# Exploring a minibinder's interface with an ABM domain protein

Our target is an ABM domain-containing protein from Actinomycetes. The site is an exposed beta strand bearing both hydrophobic and acidic side chains, together with the neighbouring sheet, a helix and nearby loops.

Here is the target: MAGPAKVRVMLWAVDPPDDPGAVERAYHEISSKLVGTPGLLGNTLHRSAADPSRFAVVSVWASMAEFNVWEQGADHRGTTSPLRPLQDPQRPPMIDIEVAAYGPDGPFGDDPPD

And here is our 78-residue starting minibinder: MRRELIRRLAERLRERGIDYMFFIVRKGGIEVADPPFYPRSPIPSTSPADNILFVAVSAEDADEALRIIEEVLEELSR

Structure prediction before any mutation:
């Protein structure tokens, strides 16, 4: 593999019915604490068009290893994160793993048909 | 090679009982896959290349999925 695979970590969150804006406030608090984290390439908040109370908090990491170091370190997400009480219990976190770039000159290219 | 990579990944991920989804990021957007909750705005790739393949898995399966991906890529690079 040419360099470590980039990953996107997606965390699903929901505003409580009696506290709209809770996810946004928690996201901004966490985002300010993430500045300078090794391997973190980006961190964004996305609202569902289908259900405006539902959100995805997305972070992009240069490698799975760097994400794991952060997750397992002293500032563990699950123990100190303002988002933990807002996480959707029916949607576990997801990770998108970048496998390959398939441009014309990517590592495997397009296979011709037989 | 793209079809064979996807086929081998799917086969091995299914063998391990890992739920997965494939999607491809294209220039100017994302080819959206399930689930439809994925962000409506594309998350830009940090790669300059087009047609980046992603494997989406649950976070608890991600370390094993990465190992499978690495094994398949190594096999295909021989």
């Amino acid at each position: 593999m040419a360099g470590p695979a980039k990953v996107r970590v997606m965390l699903w969150a929901v505003d409580p019915p009696d506290d709209p804006g809770a996810v946004e406030r928690a996201y901004h608090e966490i985002s300010s604490k993430l500045v300078g984290t090794p391997g973190l390439l980006g961190n964004t908040l996305h609202r569902s068009a289908a259900d405006p109370s539902r959100f995805a908090v997305v972070s992009v990491w240069a490698s799975m290893a760097e994400f794991n170091v952060w997750e397992q370190g002293a500032d563990h997400r699950g123990t100190t994160s303002p988002l933990r009480p807002l996480q959707d219990p029916q949607r576990p976190p997801m990770i998108d793993i970048e496998v390959a770039a398939y441009g014309p000159d990517g590592p495997f290219g397009d296979d011709p048909p037989d | 090679m793209r079809r064979e990579l996807i086929r081998r990944l799917a086969e091995r991920l299914r063998e391990r009982g890992i739920d997965y989804m494939f999607f491809i990021v294209r220039k100017g957007g994302i080819e959206v896959a399930d689930p439809p909750f994925y962000p409506r705005s594309p998350i830009p790739s940090t790669s300059p290349a087009d047609n980046i393949l992603f494997v989406a898995v649950s976070a608890e399966d991600a370390d094993e999925a990465l190992r499978i991906i690495e094994e398949v890529l190594e096999e295909l690079s021989r």

Every structure and binding outcome we discuss is computed, not measured.

The binder's third strand pairs with the target strand through backbone hydrogen bonds, while its second helix rests against target Met64, Ile95, Ile97 and Val99. We make each variant from the best design so far, which we call the reference, and compare the two.

## A56R

We begin on the binder's third strand, where Ala56 only grazes target Met94, Ile95 and Asp96. Replacing it with arginine is expected to enhance affinity greatly.

Arg56 lies against target Met10, Met94 and Asp96 and forms a salt bridge with the aspartate. The likely advantage is that one side chain serves two surfaces: its hydrocarbon stem suits the methionines, and its positive tip suits the acid. We carry A56R forward in the new reference.

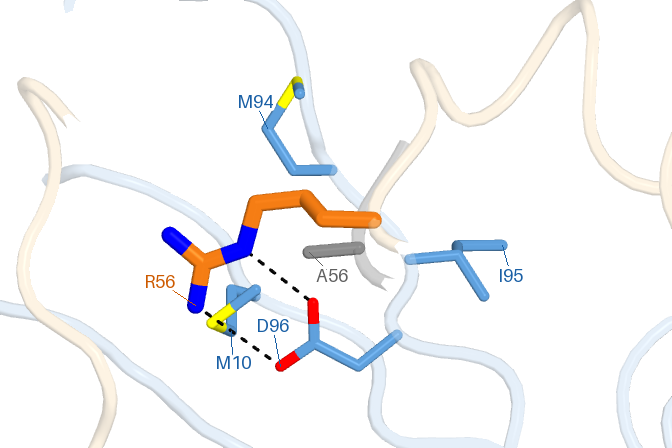
A56R is shown with the old side chain in gray, the new one in orange, and target Met10, Met94, Ile95 and Asp96 in blue. In every panel, a dashed line is a polar contact in that particular model; the text goes by what most predictions agree on, which may be fewer bonds.

## A59L

In the binder's second helix, Ala59 nestles against target Pro93 and Ile95 and shares a backbone hydrogen bond with the proline. With leucine here, predicted affinity falls sharply.

The variant cannot be placed reliably on the target, so we have no new contacts to inspect. Leucine may simply be too large for a spot where the backbones come so close.

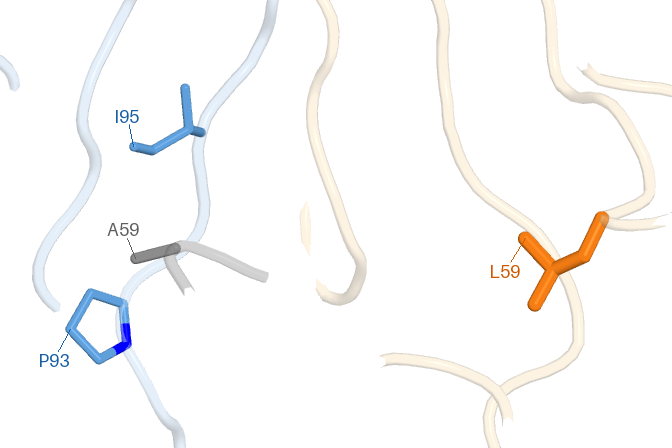
A59L is overlaid on the reference pose beside target Pro93 and Ile95.

## R56I

Now isoleucine replaces binder Arg56, which touches target Met10 and Met94 and pairs with Asp96. The modelled interaction gets much weaker.

Ile56 still meets target Met94 and Asp96, but the salt bridge and the Met10 contact disappear. The binder shifts, bringing its Leu5 against target Tyr102. A short, branched hydrocarbon is probably a poor partner for the aspartate.

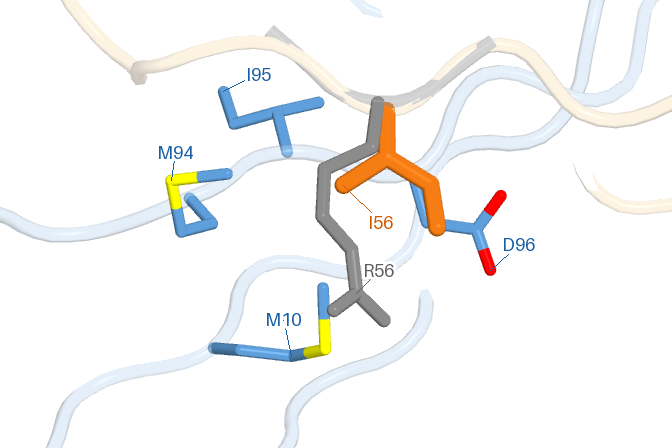
R56I appears with target Met10, Met94, Ile95 and Asp96.

## F54I + A65I

Two binder residues become isoleucine: strand residue Phe54, which covers target Arg8, Asp96 and Glu98, and helix residue Ala65, which just reaches target Ile97. This variant is expected to be a weaker binder.

In a shifted pose, Ile54 keeps only the Asp96 contact, while Ile65 presses on target Ile97. Lost coverage on the strand or crowding under the helix could be responsible, and this pair alone cannot tell us which.

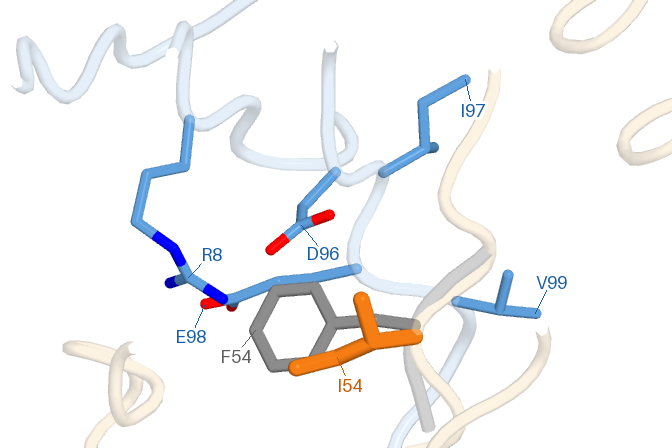
F54I is shown among target Arg8, Asp96, Ile97, Glu98 and Val99.

## L53K

On the third strand, binder Leu53 makes backbone hydrogen bonds with target Val99 and Ala100, and its side chain leans on Val99. Lysine in its place is expected to reduce affinity substantially.

No dependable bound arrangement emerges. Lysine has the same backbone groups to offer, so the trouble presumably lies in putting a charge against a hydrophobic surface.

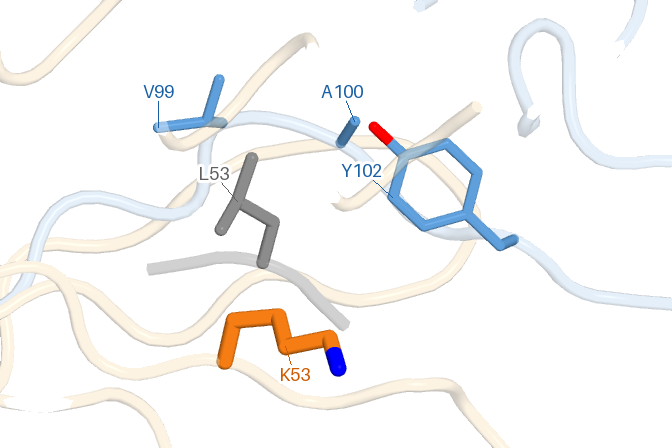
L53K is laid onto the reference pose near target Val99, Ala100 and Tyr102.

## R56G

Glycine removes the binder's Arg56 side chain, the partner of target Met10, Met94 and Asp96. Predicted affinity falls.

Gly56 only skims the target strand, although binder Tyr38 and Leu53 gain contacts with target Met94 and Tyr102, respectively. Losing the salt bridge and packing probably accounts for the decline. The contacts do not clearly explain why glycine costs less than isoleucine.

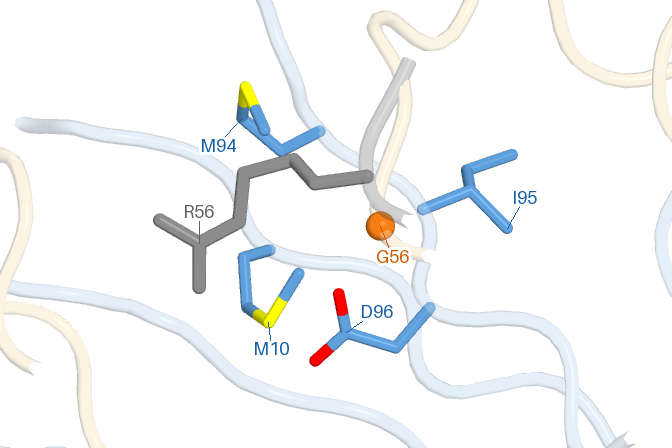
R56G is drawn with target Met10, Met94, Ile95 and Asp96.

## M1Q

At the binder's N terminus, Met1 touches target Phe108 and shares a backbone hydrogen bond with target Asp110. Changing it to glutamine leaves predicted affinity about the same.

Gln1 finds no lasting partner. The pose moves, however, so that binder Glu31 forms a salt bridge with target Arg8 and binder Ile43 meets target His46. These gains may offset the loss. We keep the reference.

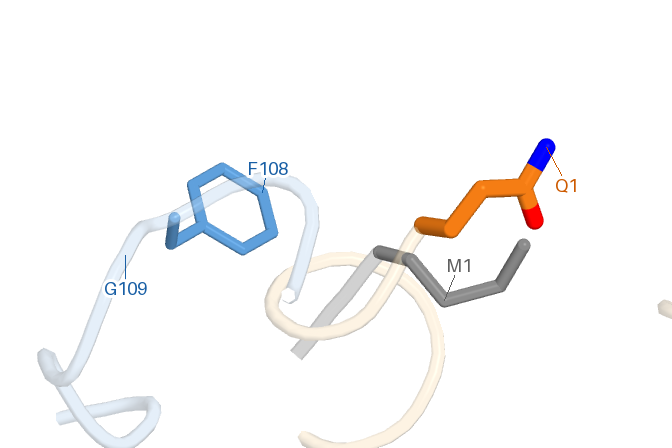
M1Q is shown near target Phe108 and Gly109.

## I43V + P44T

In a binder loop, Ile43 brushes target Arg8, and the backbone of Pro44 hydrogen-bonds to that same arginine. They become valine and threonine, and the modelled interaction is essentially unchanged.

Neither new residue holds a steady contact, which suggests that the original ones contribute little. Neither mutation is retained.

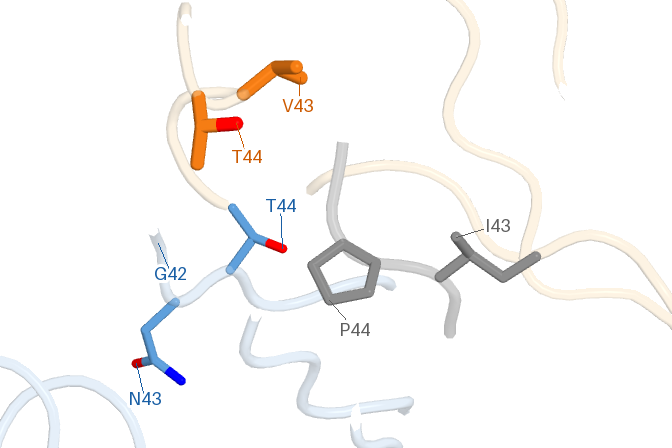
I43V + P44T is shown with target Gly42, Asn43 and Thr44, with the old binder laid onto the new pose.

## M1H

We return to binder Met1 and its contacts with target Phe108 and Asp110, this time substituting histidine. The variant is expected to bind about as well as the reference.

The pose shifts, and His1 has no persistent contact. With two replacements behaving alike, this terminal residue seems dispensable to the interface.

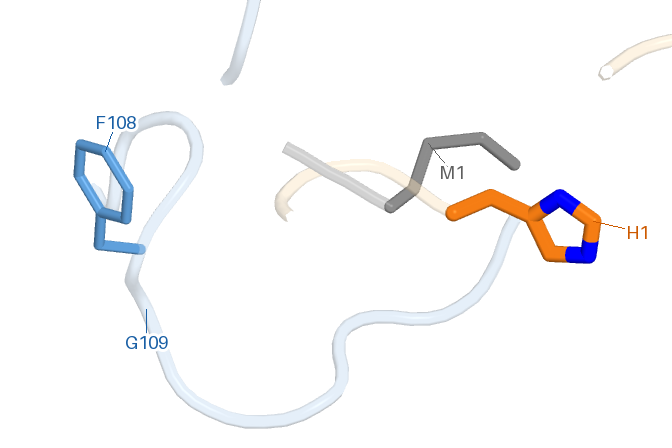
M1H appears beside target Phe108 and Gly109.

## P42L

Binder Pro42, a loop residue with no regular partner on the target, becomes leucine. Predicted affinity holds steady.

Leu42 also fails to engage the target. Added hydrophobic surface presumably earns nothing when there is nothing to bury it against, and the reference stands.

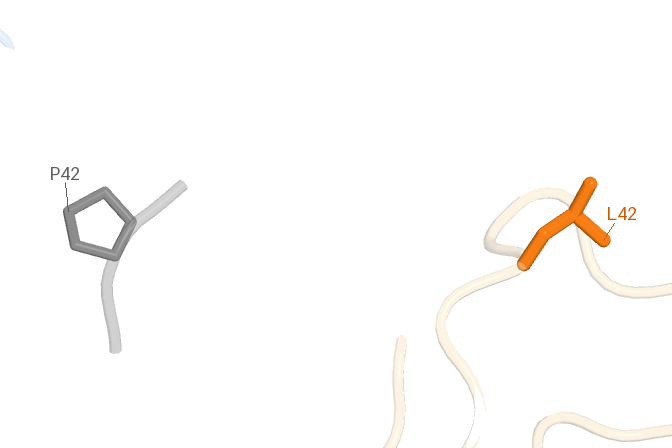
P42L is shown with the old binder laid onto the new pose and no target residue close enough to draw.

## F23N

On the binder's first strand, Phe23 rests against target Asp96. Asparagine here is expected to make little difference to affinity.

Asn23 hydrogen-bonds to that aspartate. As the pose adjusts, binder Arg2 reaches target Asp111 and the Gly106 backbone, and binder Ile6 meets target Phe108. This looks like an even trade of aromatic packing for other contacts, and we do not adopt it.

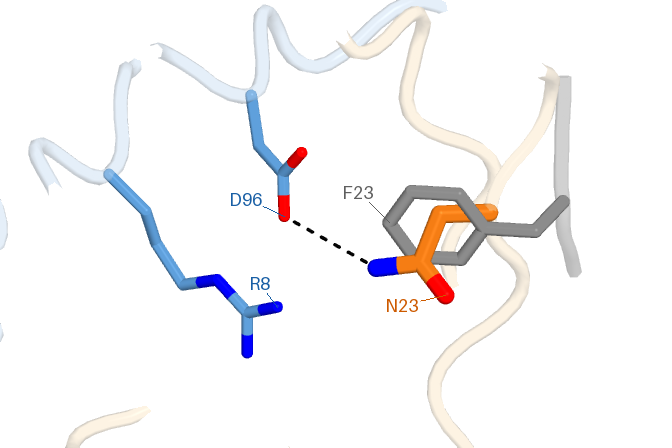
F23N is drawn with target Arg8 and Asp96.

## L53N + A59F

Here asparagine replaces binder Leu53, which pairs with target Val99 and Ala100, and phenylalanine replaces binder Ala59, which sits on target Pro93 and Ile95. The result is expected to be a far weaker binder.

The prediction yields no trustworthy complex. We cannot divide the blame, but each mutation echoes an earlier one: a polar group at position 53, and extra bulk at position 59.

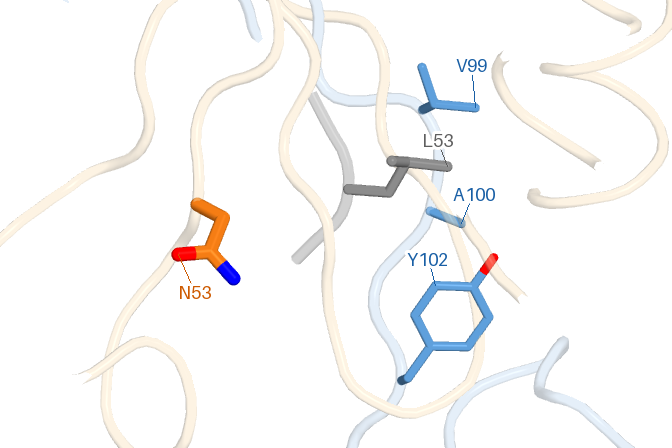
L53N is superimposed on the reference pose with target Val99, Ala100 and Tyr102.

## V57L

Binder Val57 joins the strand pairing through a backbone hydrogen bond with target Ile95. Leucine adds just one carbon, and with it the modelled interaction gets much weaker.

The binder's position becomes uncertain, so contacts cannot give us the reason. Valine's beta-branched shape favors strands, and leucine may support this geometry less well or crowd its neighbours.

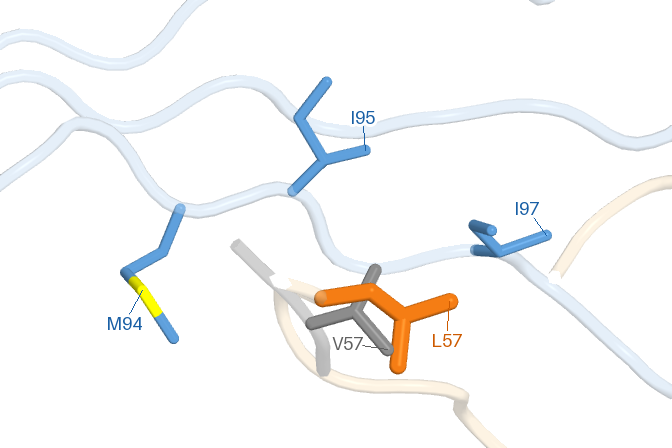
V57L is laid onto the reference pose alongside target Met94, Ile95 and Ile97.

## A65I

Next, binder Ala65, in glancing contact with target Ile97, becomes isoleucine on its own. This is expected to reduce affinity.

Ile65 does pack against Ile97, but more contact need not mean a better fit: the bulk may disturb how the helix sits. This mutation could be enough to explain the F54I + A65I result, leaving the effect of F54I unresolved.

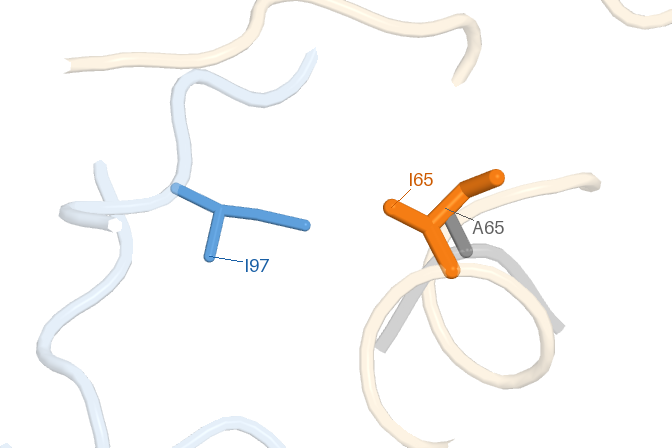
A65I is shown next to target Ile97.

## P42Y + A62M

Tyrosine replaces binder Pro42, which has no steady target contact, and methionine replaces binder Ala62, tucked against target Met64 and Ile95. Predicted affinity falls steeply.

Tyr42 remains unengaged. Met62 touches the same partners as the alanine, but the pose shifts and binder Asp63 loses its hydrogen bond to target Asn68. Methionine wedging the helix away is a plausible explanation, though neither mutation is tested alone.

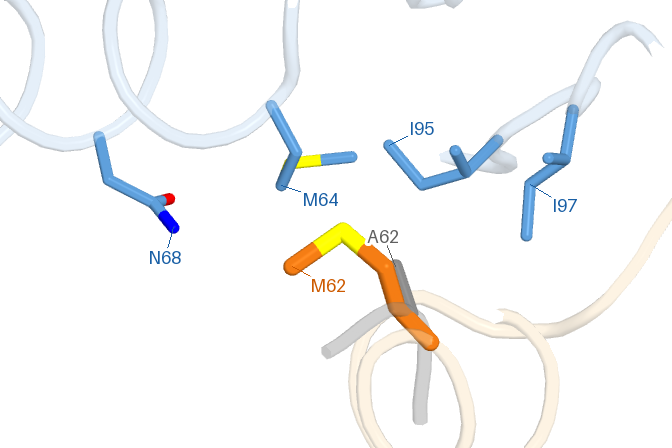
A62M appears among target Met64, Asn68, Ile95 and Ile97.

## S41V + R56L

Binder Ser41, a loop residue without a stable partner, becomes valine, while Arg56, which spans target Met10, Met94 and Asp96, becomes leucine. The modelled interaction gets far weaker.

Val41 picks up target His46. Leu56 touches target Met94 and Asp96 but loses Met10 and the salt bridge. The resemblance to R56I points toward position 56, although the valine may contribute.

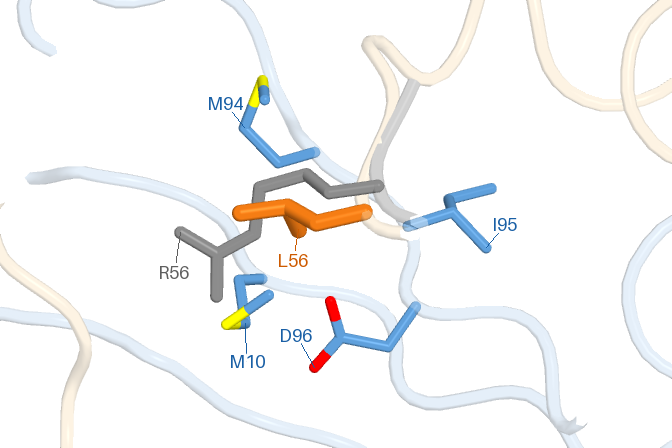
R56L is shown with target Met10, Met94, Ile95 and Asp96.

## M1H + R56F

This variant combines histidine at binder Met1, beside target Phe108 and Asp110, with phenylalanine at binder Arg56, the salt-bridge partner of target Asp96. It is expected to be a much weaker binder.

No convincing pose is found. Because M1H alone is neutral, phenylalanine is the likelier cause. Its ring might suit the target's methionines, but it cannot balance the aspartate's charge.

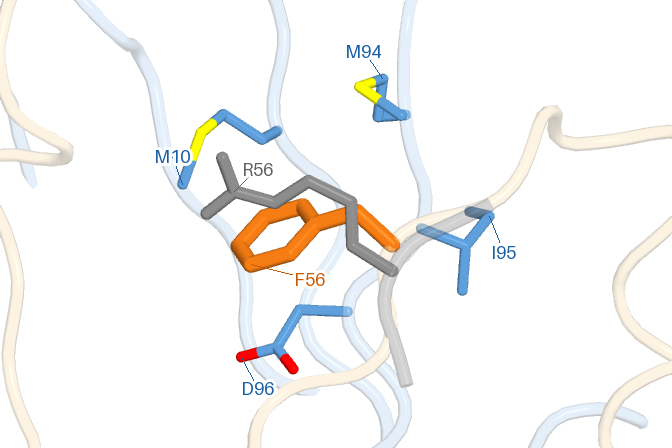
R56F is overlaid on the reference pose with target Met10, Met94, Ile95 and Asp96.

## F54R + S58D

Both mutations lie on the binder's third strand. Phe54, against target Arg8, Asp96 and Glu98, becomes arginine, and Ser58, lightly touching target Pro93 and Met94, becomes aspartate. Predicted affinity rises.

Arg54 runs along target Asp96, Ile97 and Glu98 and forms a salt bridge with the glutamate, despite the like charge of target Arg8 nearby. Asp58 only brushes target Pro92, Pro93 and Met94. Binder Ile24 and Leu53 also gain contact with target Tyr102. The new salt bridge is an appealing explanation, but no variant separates the two mutations. Both join A56R in the new reference.

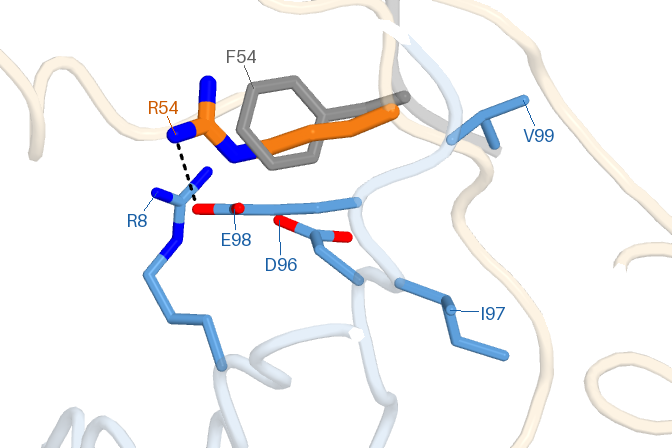
F54R is drawn with target Arg8, Asp96, Ile97, Glu98 and Val99.

## R26H

On the binder's first strand, Arg26 hydrogen-bonds to the backbone of target Pro104 and lies against Asp105. With histidine there, the modelled interaction stays about as strong.

His26 makes no consistent contact, and binder Ile24 loses touch with target Tyr102. These peripheral contacts apparently add little, and the reference remains as it is.

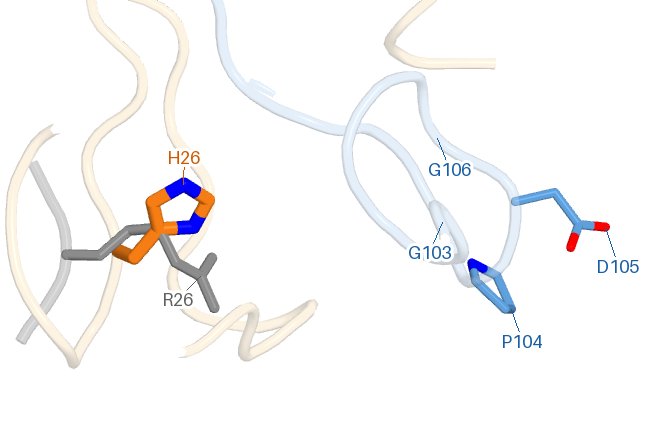
R26H is shown near target Gly103, Pro104, Asp105 and Gly106.

## F54R + A56R + S58D and what this target wants

The best design overall carries F54R + A56R + S58D. Its interface is predicted with confidence, and it is expected to be a much stronger binder than our starting point.

Here is its sequence: MRRELIRRLAERLRERGIDYMFFIVRKGGIEVADPPFYPRSPIPSTSPADNILRVRVDAEDADEALRIIEEVLEELSR

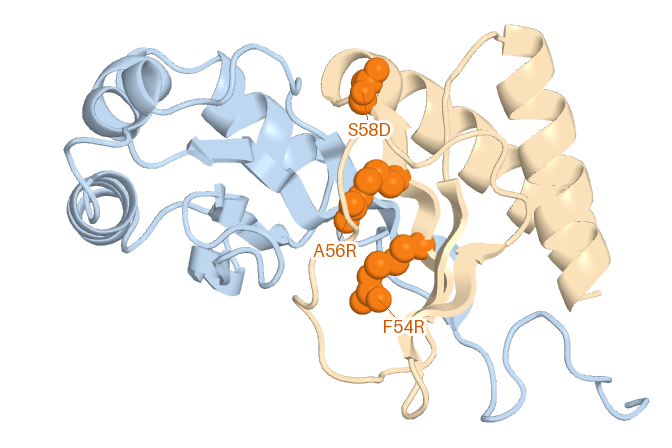
The whole final complex shows the target in pale blue and the binder in pale orange, with the side chains of F54R + A56R + S58D as orange spheres.

The predictions favor a binder that pairs its backbone with the target strand through Leu53, Val55 and Val57, then matches the chemistry on either face. On the acidic face, the clearest preference is arginine at binder position 56, reaching target Asp96 while packing against Met10 and Met94. Arginine at binder position 54, facing target Glu98, is also favored, though only tested together with Asp58.

On the hydrophobic face, binder Leu53, Leu66 and Ile69 cover target Val99 and Ile97. The predictions favor keeping binder position 53 hydrophobic, valine at 57, and small alanines at 59, 65 and probably 62. Binder positions 1, 23, 26 and 42 to 44 accept some changes with no predicted gain.

What the predictions tell us to avoid is trading the binder's Arg56 for an uncharged residue, placing a charge at position 53, or adding bulk where its strand and helix already lie close to the target.